Engineering a nanobody against 5-carboxymethyl-2-hydroxymuconate delta isomerase

The target is 5-carboxymethyl-2-hydroxymuconate delta isomerase from Aliicoccus persicus, an enzyme of a bacterial pathway that breaks down aromatic compounds. The sequence used may be one domain of it. The binder is a nanobody, numbered sequentially along the chain shown.

Target sequence: MPHLYIEYTDNLDIDITRLLSVSQKALLEFPDIIPVGGLRIRAVKHTDYIIADGQANDGFVHLILKLGAGRTDQVKDEITQHLFDAVSNALDEIFDSQSIALSLELHEFTHPTLKRNNIHARFKK
Starting binder sequence: QVQLVESGGGLVQAGGSLRLSCAASGFPISKNYMAWYRQAPGKEREWVAAIGGRGGFTKYADSVKGRFTISRDNAKNTVYLQMNSLKPEDTAVYYCYVVQGRRYWGQGTQVTVSA

The site is mostly helical: Glu29, Gln74, Asp77, Glu78, Gln81, His82, Phe84, Asp85, Ser88, Asn89 and Asp92, with Phe30 in a loop beside them. It is strongly acidic, with a few greasy or aromatic spots. In the starting design, the binder's Lys31 and Arg54 paired with target Asp92, and its Lys59 with Asp77. Binder Tyr33 and Tyr97 lay against Glu78, and Val99 sat against Glu29, Phe30 and His82. Structures and outcomes alike are computed, not measured: each sequence change was judged by how a structure prediction model rated the interface.

1. The first mutant combined N32Y, R54F and Q100L. Predicted binding was stronger, and all three edits were carried forward. In the second CDR, Arg54 had bonded to Asn89 and paired with Asp92. Phe54 gave up both but packed against Phe84, Asp85, Ser88 and Asn89, keeping its backbone hydrogen bond to Asp85. Tyr32 and Leu100 made only slight contacts. A plausible reason for the gain is that an aromatic ring suits the patch around Phe84, though the edits were not separated.

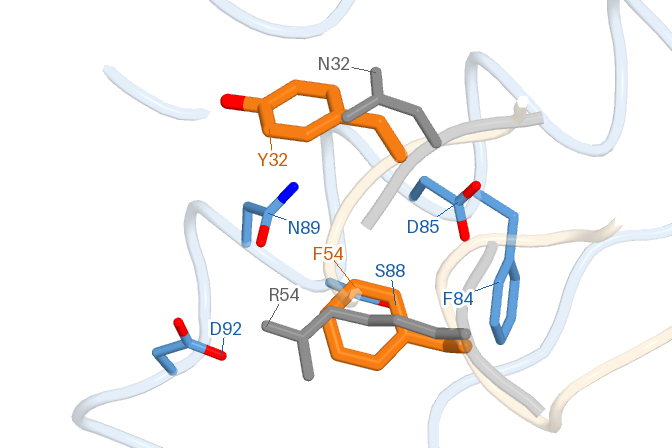
Close-up of R54F and N32Y, with the old side chains gray, the new ones orange and target residues Phe84, Asp85, Ser88, Asn89 and Asp92 blue. Only one of the repeated predictions is pictured each time, with dashes for its possible hydrogen bonds; the text counts only contacts that most of the models share.

2. Next came Y32N and Y33R, both in the first CDR. The mutant ranked far lower, so the best design so far stood. Tyr33 had packed on Glu78 and Gln81, with a backbone hydrogen bond to Asp85, while Tyr32 only grazed Asp85 and Asn89. The model found no reliable placement for the mutant, so its contacts cannot be read. Arginine's charge might have been expected to suit Glu78, but it lacks tyrosine's ring, which may have mattered more.

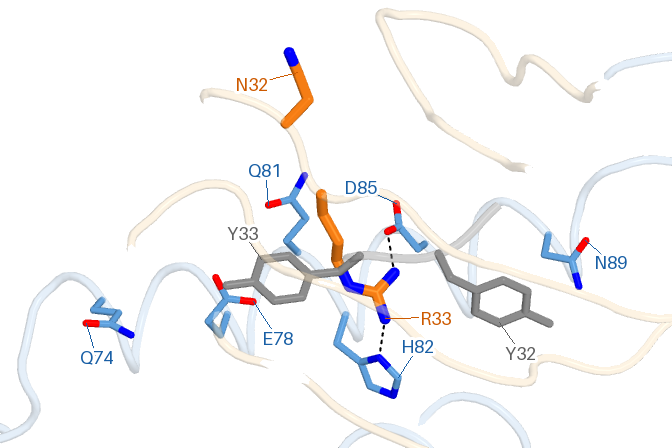
Close-up of Y33R and Y32N, with target residues Glu78, Gln81, Asp85 and Asn89 among those drawn.

3. F57L in the second CDR was paired with V99L in the third. This mutant was expected to be a stronger binder, and both edits were kept. Phe57 had packed on Gln81, whereas Leu57 made no lasting contact. Leu99 still packed on Phe30 and His82 but no longer on Glu29. The listed contacts do not explain the gain, and it cannot be assigned to either edit.

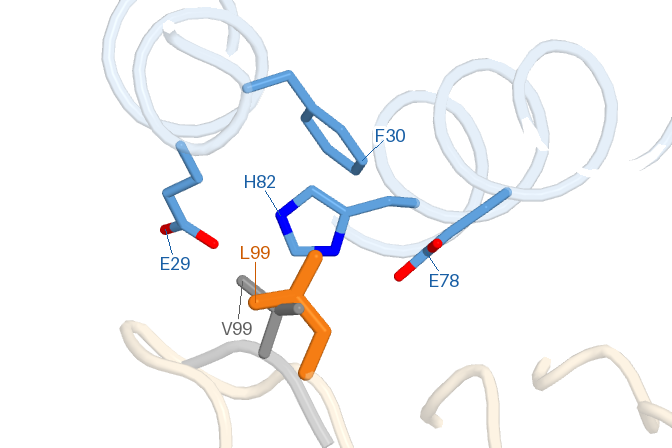
Close-up of V99L, with target residues Glu29, Phe30, Glu78 and His82.

4. F54H was tried with L99F. Predicted affinity fell sharply, and neither edit was kept. Phe54 had been packed along Phe84, Asp85, Ser88 and Asn89, and Leu99 against Phe30 and His82. No dependable bound arrangement was predicted for the mutant. Histidine is more polar than phenylalanine and phenylalanine bulkier than leucine, so either edit could have been at fault.

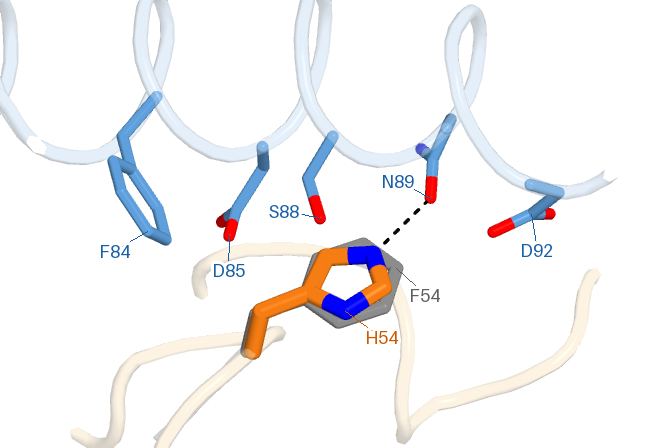
Close-up of F54H, with target residues Phe84, Asp85, Ser88, Asn89 and Asp92.

5. The next mutant carried I29V, F54R and L99F. It was predicted to be very harmful, and the best design so far was unchanged. Ile29 had no steady contact to lose, which leaves the other two positions as likelier sources of trouble. Arg54 had been present in the starting design, alongside Val99, so arginine there is not ruled out in every setting. With the binding position unresolved, the edits' effects cannot be divided.

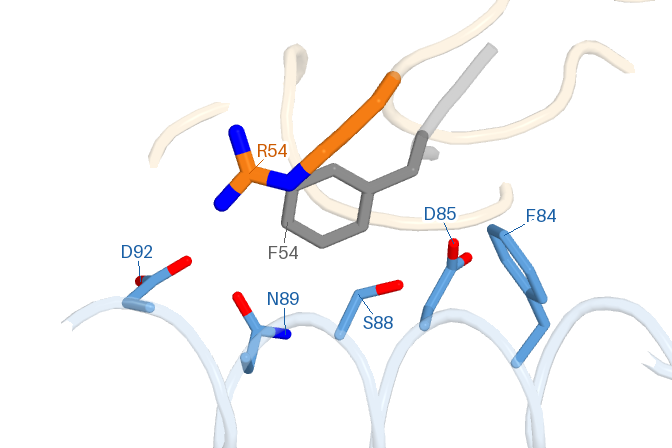
Close-up of F54R, with the mutant laid onto the earlier design's pose beside target residues Phe84, Asp85, Ser88, Asn89 and Asp92.

6. Y32N returned, this time with F54I. Predicted binding was weaker, though not drastically so, and the edits were dropped. Ile54 kept its backbone hydrogen bonds to Gln81 and Asp85 and still packed on Phe84, Asp85 and Ser88, but lost Asn89. Asn32 kept only a light touch on Asp85. Isoleucine is greasy but has no aromatic ring, which may account for part of the loss. Because the binding mode held here, Y32N looks less likely to have caused the collapse in mutant 2.

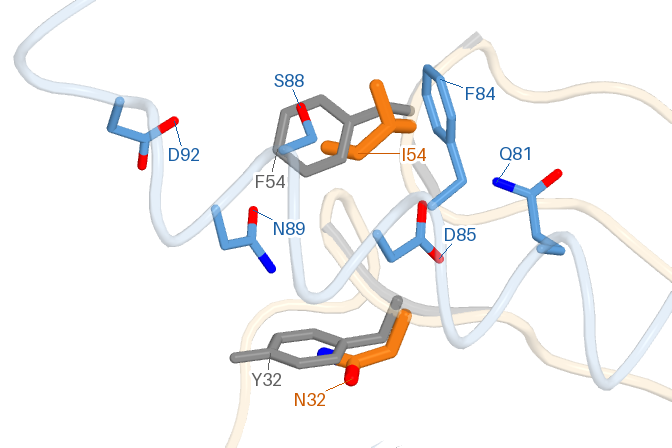
Close-up of F54I and Y32N, with target residues Gln81, Phe84, Asp85, Ser88, Asn89 and Asp92.

7. In the third CDR, L99Q was joined by R103N. The mutant ranked far lower and was set aside. Leu99 had covered Phe30 and His82, while the side chain of Arg103 had hydrogen-bonded to the backbone of Glu29. No trustworthy interface was predicted afterward. Glutamine is polar where leucine is greasy, a poor exchange beside Phe30, but losing Arg103 could equally have contributed.

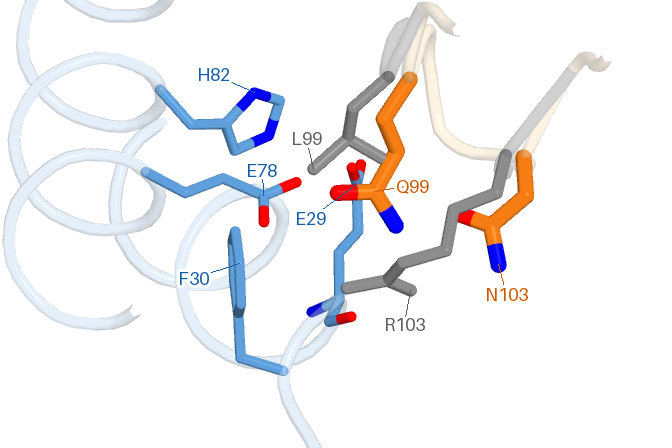
Close-up of L99Q and R103N, with the mutant laid onto the earlier design's pose beside target residues Glu29, Phe30, Glu78 and His82.

8. Y32T and L99H were tested together. Much weaker binding was predicted, and the best design so far remained in place. Tyr32 had made only slight contact with Asp85 and Asn89, so the larger stake was Leu99, packed on Phe30 and His82. The model could not place the mutant with confidence. Histidine's polarity may suit this greasy contact less well, although Y32T cannot be cleared.

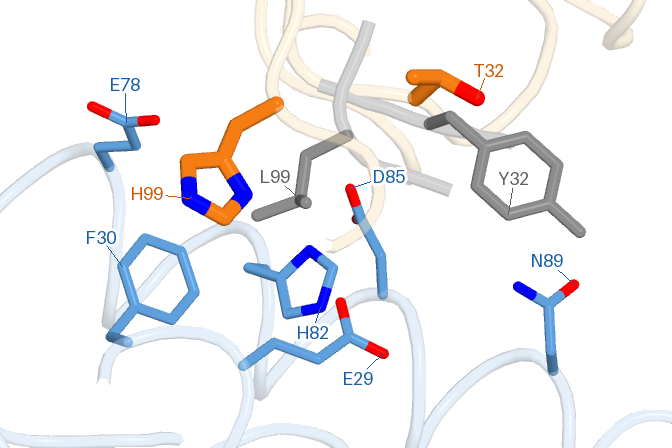
Close-up of L99H and Y32T, with target residues Glu29, Phe30, Glu78, His82, Asp85 and Asn89.

9. K31R, K59S and R103E were made at once. Predicted affinity dropped by a wide margin, and none was retained. The binder also shifted its pose. Lys31 had packed on Asn89 and paired with Asp92; Arg31 merely brushed Gln81 and Asp85. Lys59 had paired with Asp77, but Ser59 only skimmed Glu29 and Asp32. Glu103 formed a salt bridge with target Lys25. That reversed charge may have favored the shift, since position 103 had previously sat by acidic Glu29.

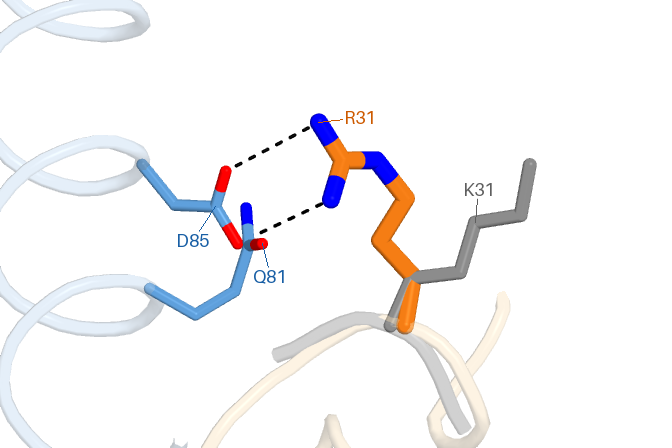
Close-up of K31R, with the old binder laid onto the new pose beside target residues Gln81 and Asp85.

10. Y33T and F54M followed. The pair was predicted to be severely harmful and was discarded. Tyr33 had rested on Glu78 and Gln81, and Phe54 on the stretch from Phe84 to Asn89. Both edits removed an aromatic ring, which may be why no secure binding position emerged, but the mutant does not show which loss counted more.

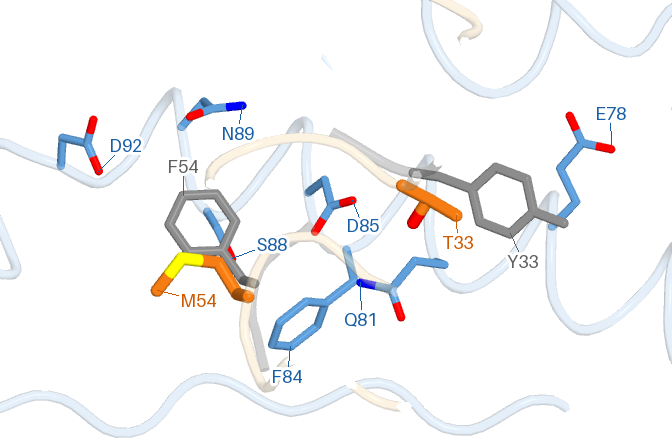
Close-up of F54M and Y33T, with the mutant laid onto the earlier design's pose and target residues including Glu78, Gln81, Phe84 and Asn89.

11. Y33F was combined with R102E. The mutant was expected to be a far weaker binder, so both edits were rejected. Phe33 kept every listed contact of Tyr33: packing on Glu78 and Gln81, and the backbone hydrogen bond to Asp85. Arg102 had just touched Glu29, and Glu102 made no steady contact. The contacts alone do not account for so large a fall; one possible reason is the negative charge added near an acidic surface.

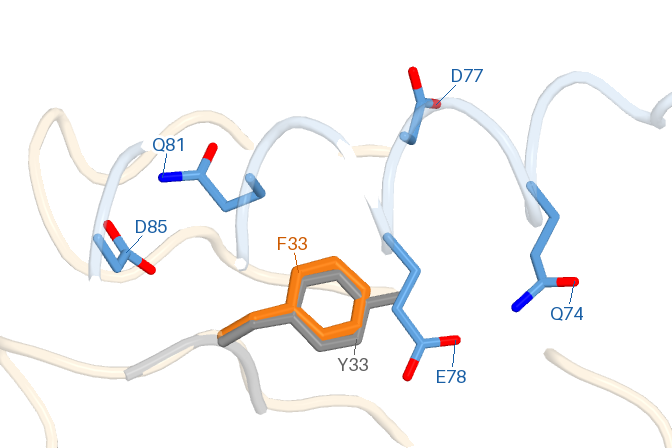
Close-up of Y33F, with target residues Gln74, Asp77, Glu78, Gln81 and Asp85.

12. G52P in the second CDR was paired with Y97F in the third. Predicted binding was much weaker, and the best design so far was kept. Gly52 had lightly touched Gln81 and Asp85, while Tyr97 had both packed on Glu78 and hydrogen-bonded to it. Phenylalanine lacks the hydroxyl group needed for that side-chain bond, and proline is far more rigid than glycine. Either could have contributed to the uncertain placement.

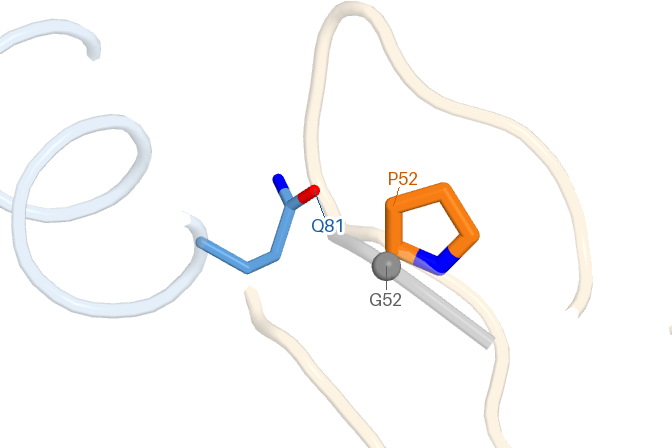
Close-up of G52P, with target residue Gln81.

13. G53R was introduced with R103P. The mutant ranked far lower, and neither edit was adopted. Gly53 had offered a backbone hydrogen bond to Asp85, and Arg103 a side-chain bond to the backbone of Glu29. Proline cannot replace arginine's polar side chain, while arginine adds considerable bulk in place of glycine. The lack of a reliable pose leaves their shares unknown.

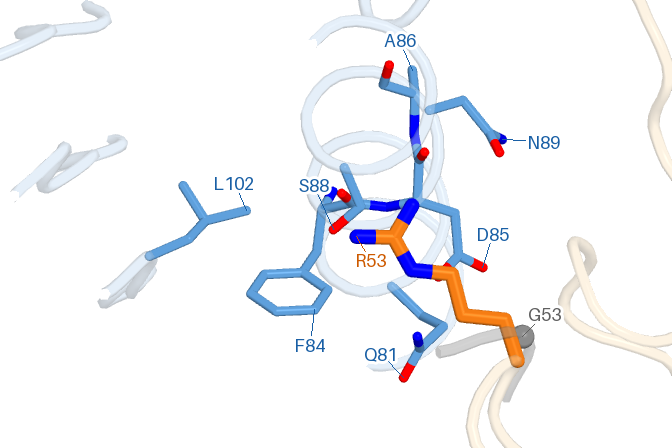
Close-up of G53R, with the mutant laid onto the earlier design's pose and target residues including Gln81, Asp85, Ser88 and Asn89.

14. Y32L, G52S and Y97R were made together. Predicted affinity fell steeply, and all three were abandoned. Tyr32 and Gly52 had made only light contacts, whereas Tyr97 had packed on and hydrogen-bonded to Glu78. Arginine's positive charge near that glutamate was evidently not enough to secure a confident interface in this combination. Loss of the tyrosine ring is a possible reason, not an isolated one.

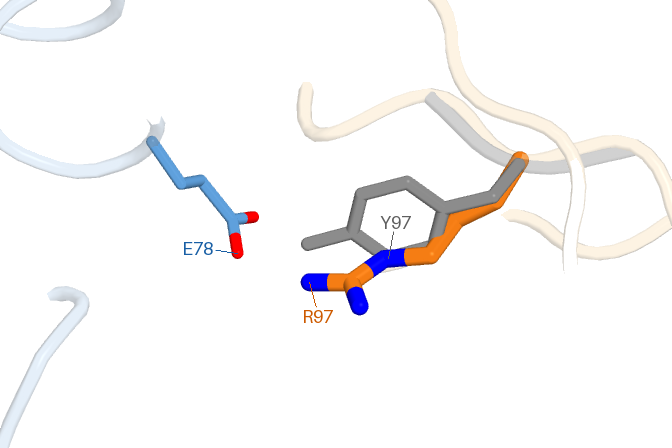
Close-up of Y97R, with the mutant laid onto the earlier design's pose beside target residue Glu78.

15. K31Y was tried with Y97E. It was predicted to be strongly harmful, and the best design so far did not change. Lys31 had paired with Asp92 and packed on Asn89, and tyrosine carries no charge to replace that pairing. Glu97 would bring a negative charge toward Glu78. Both changes fit this acidic site poorly, but with no settled pose they cannot be ranked.

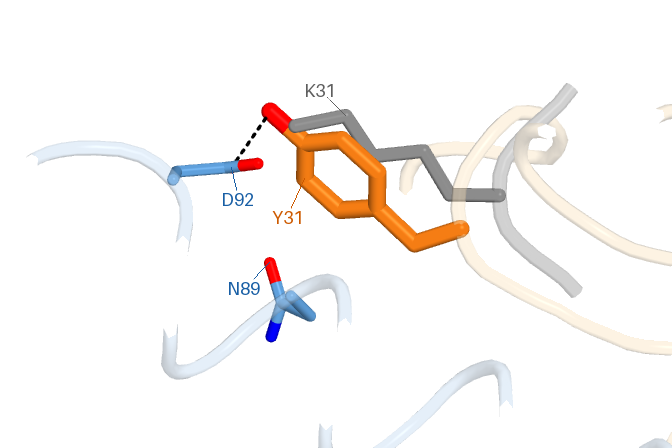
Close-up of K31Y, with target residues Asn89 and Asp92.

16. G55S in the second CDR came with R102G in the third. Predicted binding was stronger, and both edits were carried forward. Gly55 had made no steady contact; Ser55 hydrogen-bonded to Gln81, while the backbone bond from Phe54 to Gln81 disappeared. Gly102 still only touched Glu29. The new polar side chain may have helped, but the contribution of R102G was not isolated.

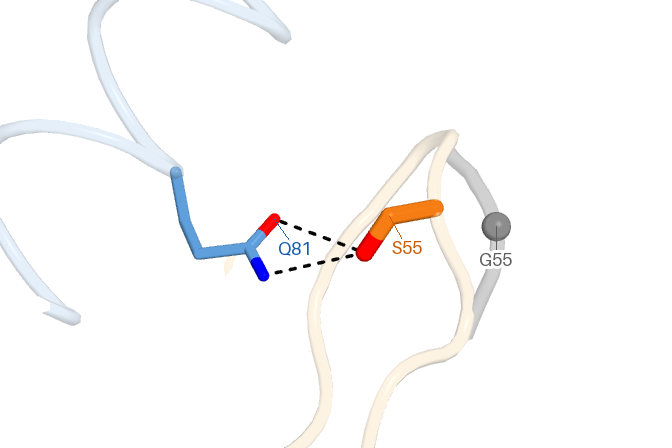
Close-up of G55S, with target residue Gln81.

17. S55T and L99I were then combined. The mutant ranked lower, and neither edit was kept. Its pose differed: Thr55 left Gln81 to pack on Lys25, Ala26 and Glu29 and hydrogen-bond to Glu29. Leu99 had packed on Phe30, Glu78 and His82; Ile99 met Phe30, Ile33 and Glu78 instead. Even these small changes of shape may have mattered, but the contacts do not show which edit moved the binder.

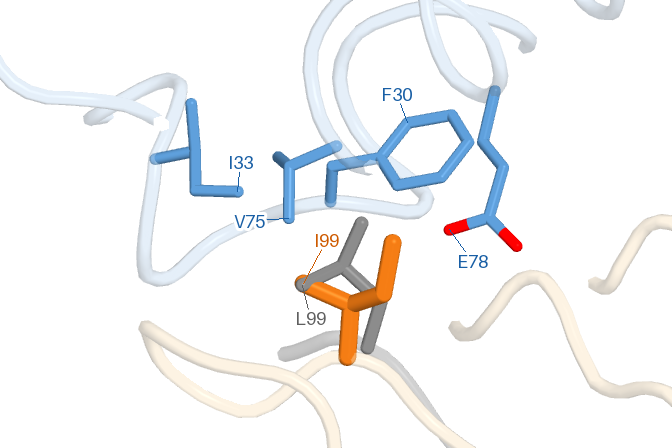
Close-up of L99I, with the old binder laid onto the new pose beside target residues Phe30, Ile33, Val75 and Glu78.

The best design overall was mutant 16, carrying N32Y, R54F, G55S, F57L, V99L, Q100L and R102G relative to the start. It was predicted to be a far stronger binder than the starting design.

Final binder sequence: QVQLVESGGGLVQAGGSLRLSCAASGFPISKYYMAWYRQAPGKEREWVAAIGGFSGLTKYADSVKGRFTISRDNAKNTVYLQMNSLKPEDTAVYYCYVLLGGRYWGQGTQVTVSA

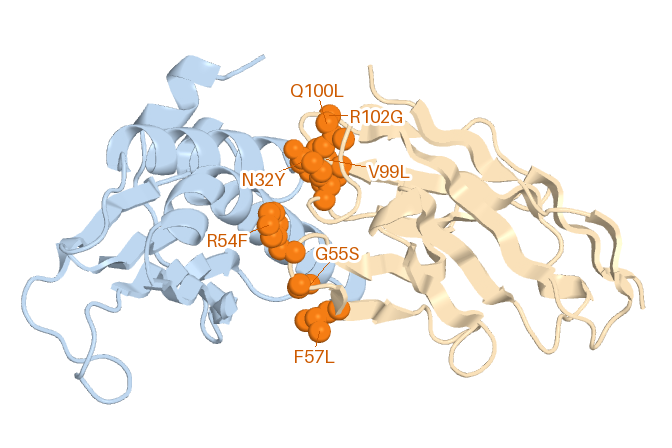
The whole final complex, with the target pale blue, the binder pale orange and side chains that differ from the start shown as orange spheres.

What this target wants, as far as the predictions show, is a binder that combines aromatic and greasy packing with well-placed positive charge. They favor Phe54 against Phe84, Asp85, Ser88 and Asn89; isoleucine kept much of that contact yet ranked lower alongside Y32N. They favor leucine at 99 by Phe30 and His82, over the phenylalanine, glutamine, histidine and isoleucine tried there, always with other edits. Tyr33 and Tyr97 are best kept near Glu78, though every replacement also had a partner.

Lys31 near Asn89 and Asp92, Lys59 by Asp77, and Arg103 at the backbone of Glu29 are sensible to preserve, with the same caution. Ser55 is favored for its bond to Gln81, while Gly52 and Gly53 are safer left small. Position 32 touches little, and its own effect remains unclear. The clearest thing to avoid is added negative charge: glutamate at 97, 102 or 103 accompanied a large predicted loss each time, though never as the only edit. Added positive charge is no cure-all either, since arginine at 33, 53 or 97 also appeared only in mutants that fared far worse.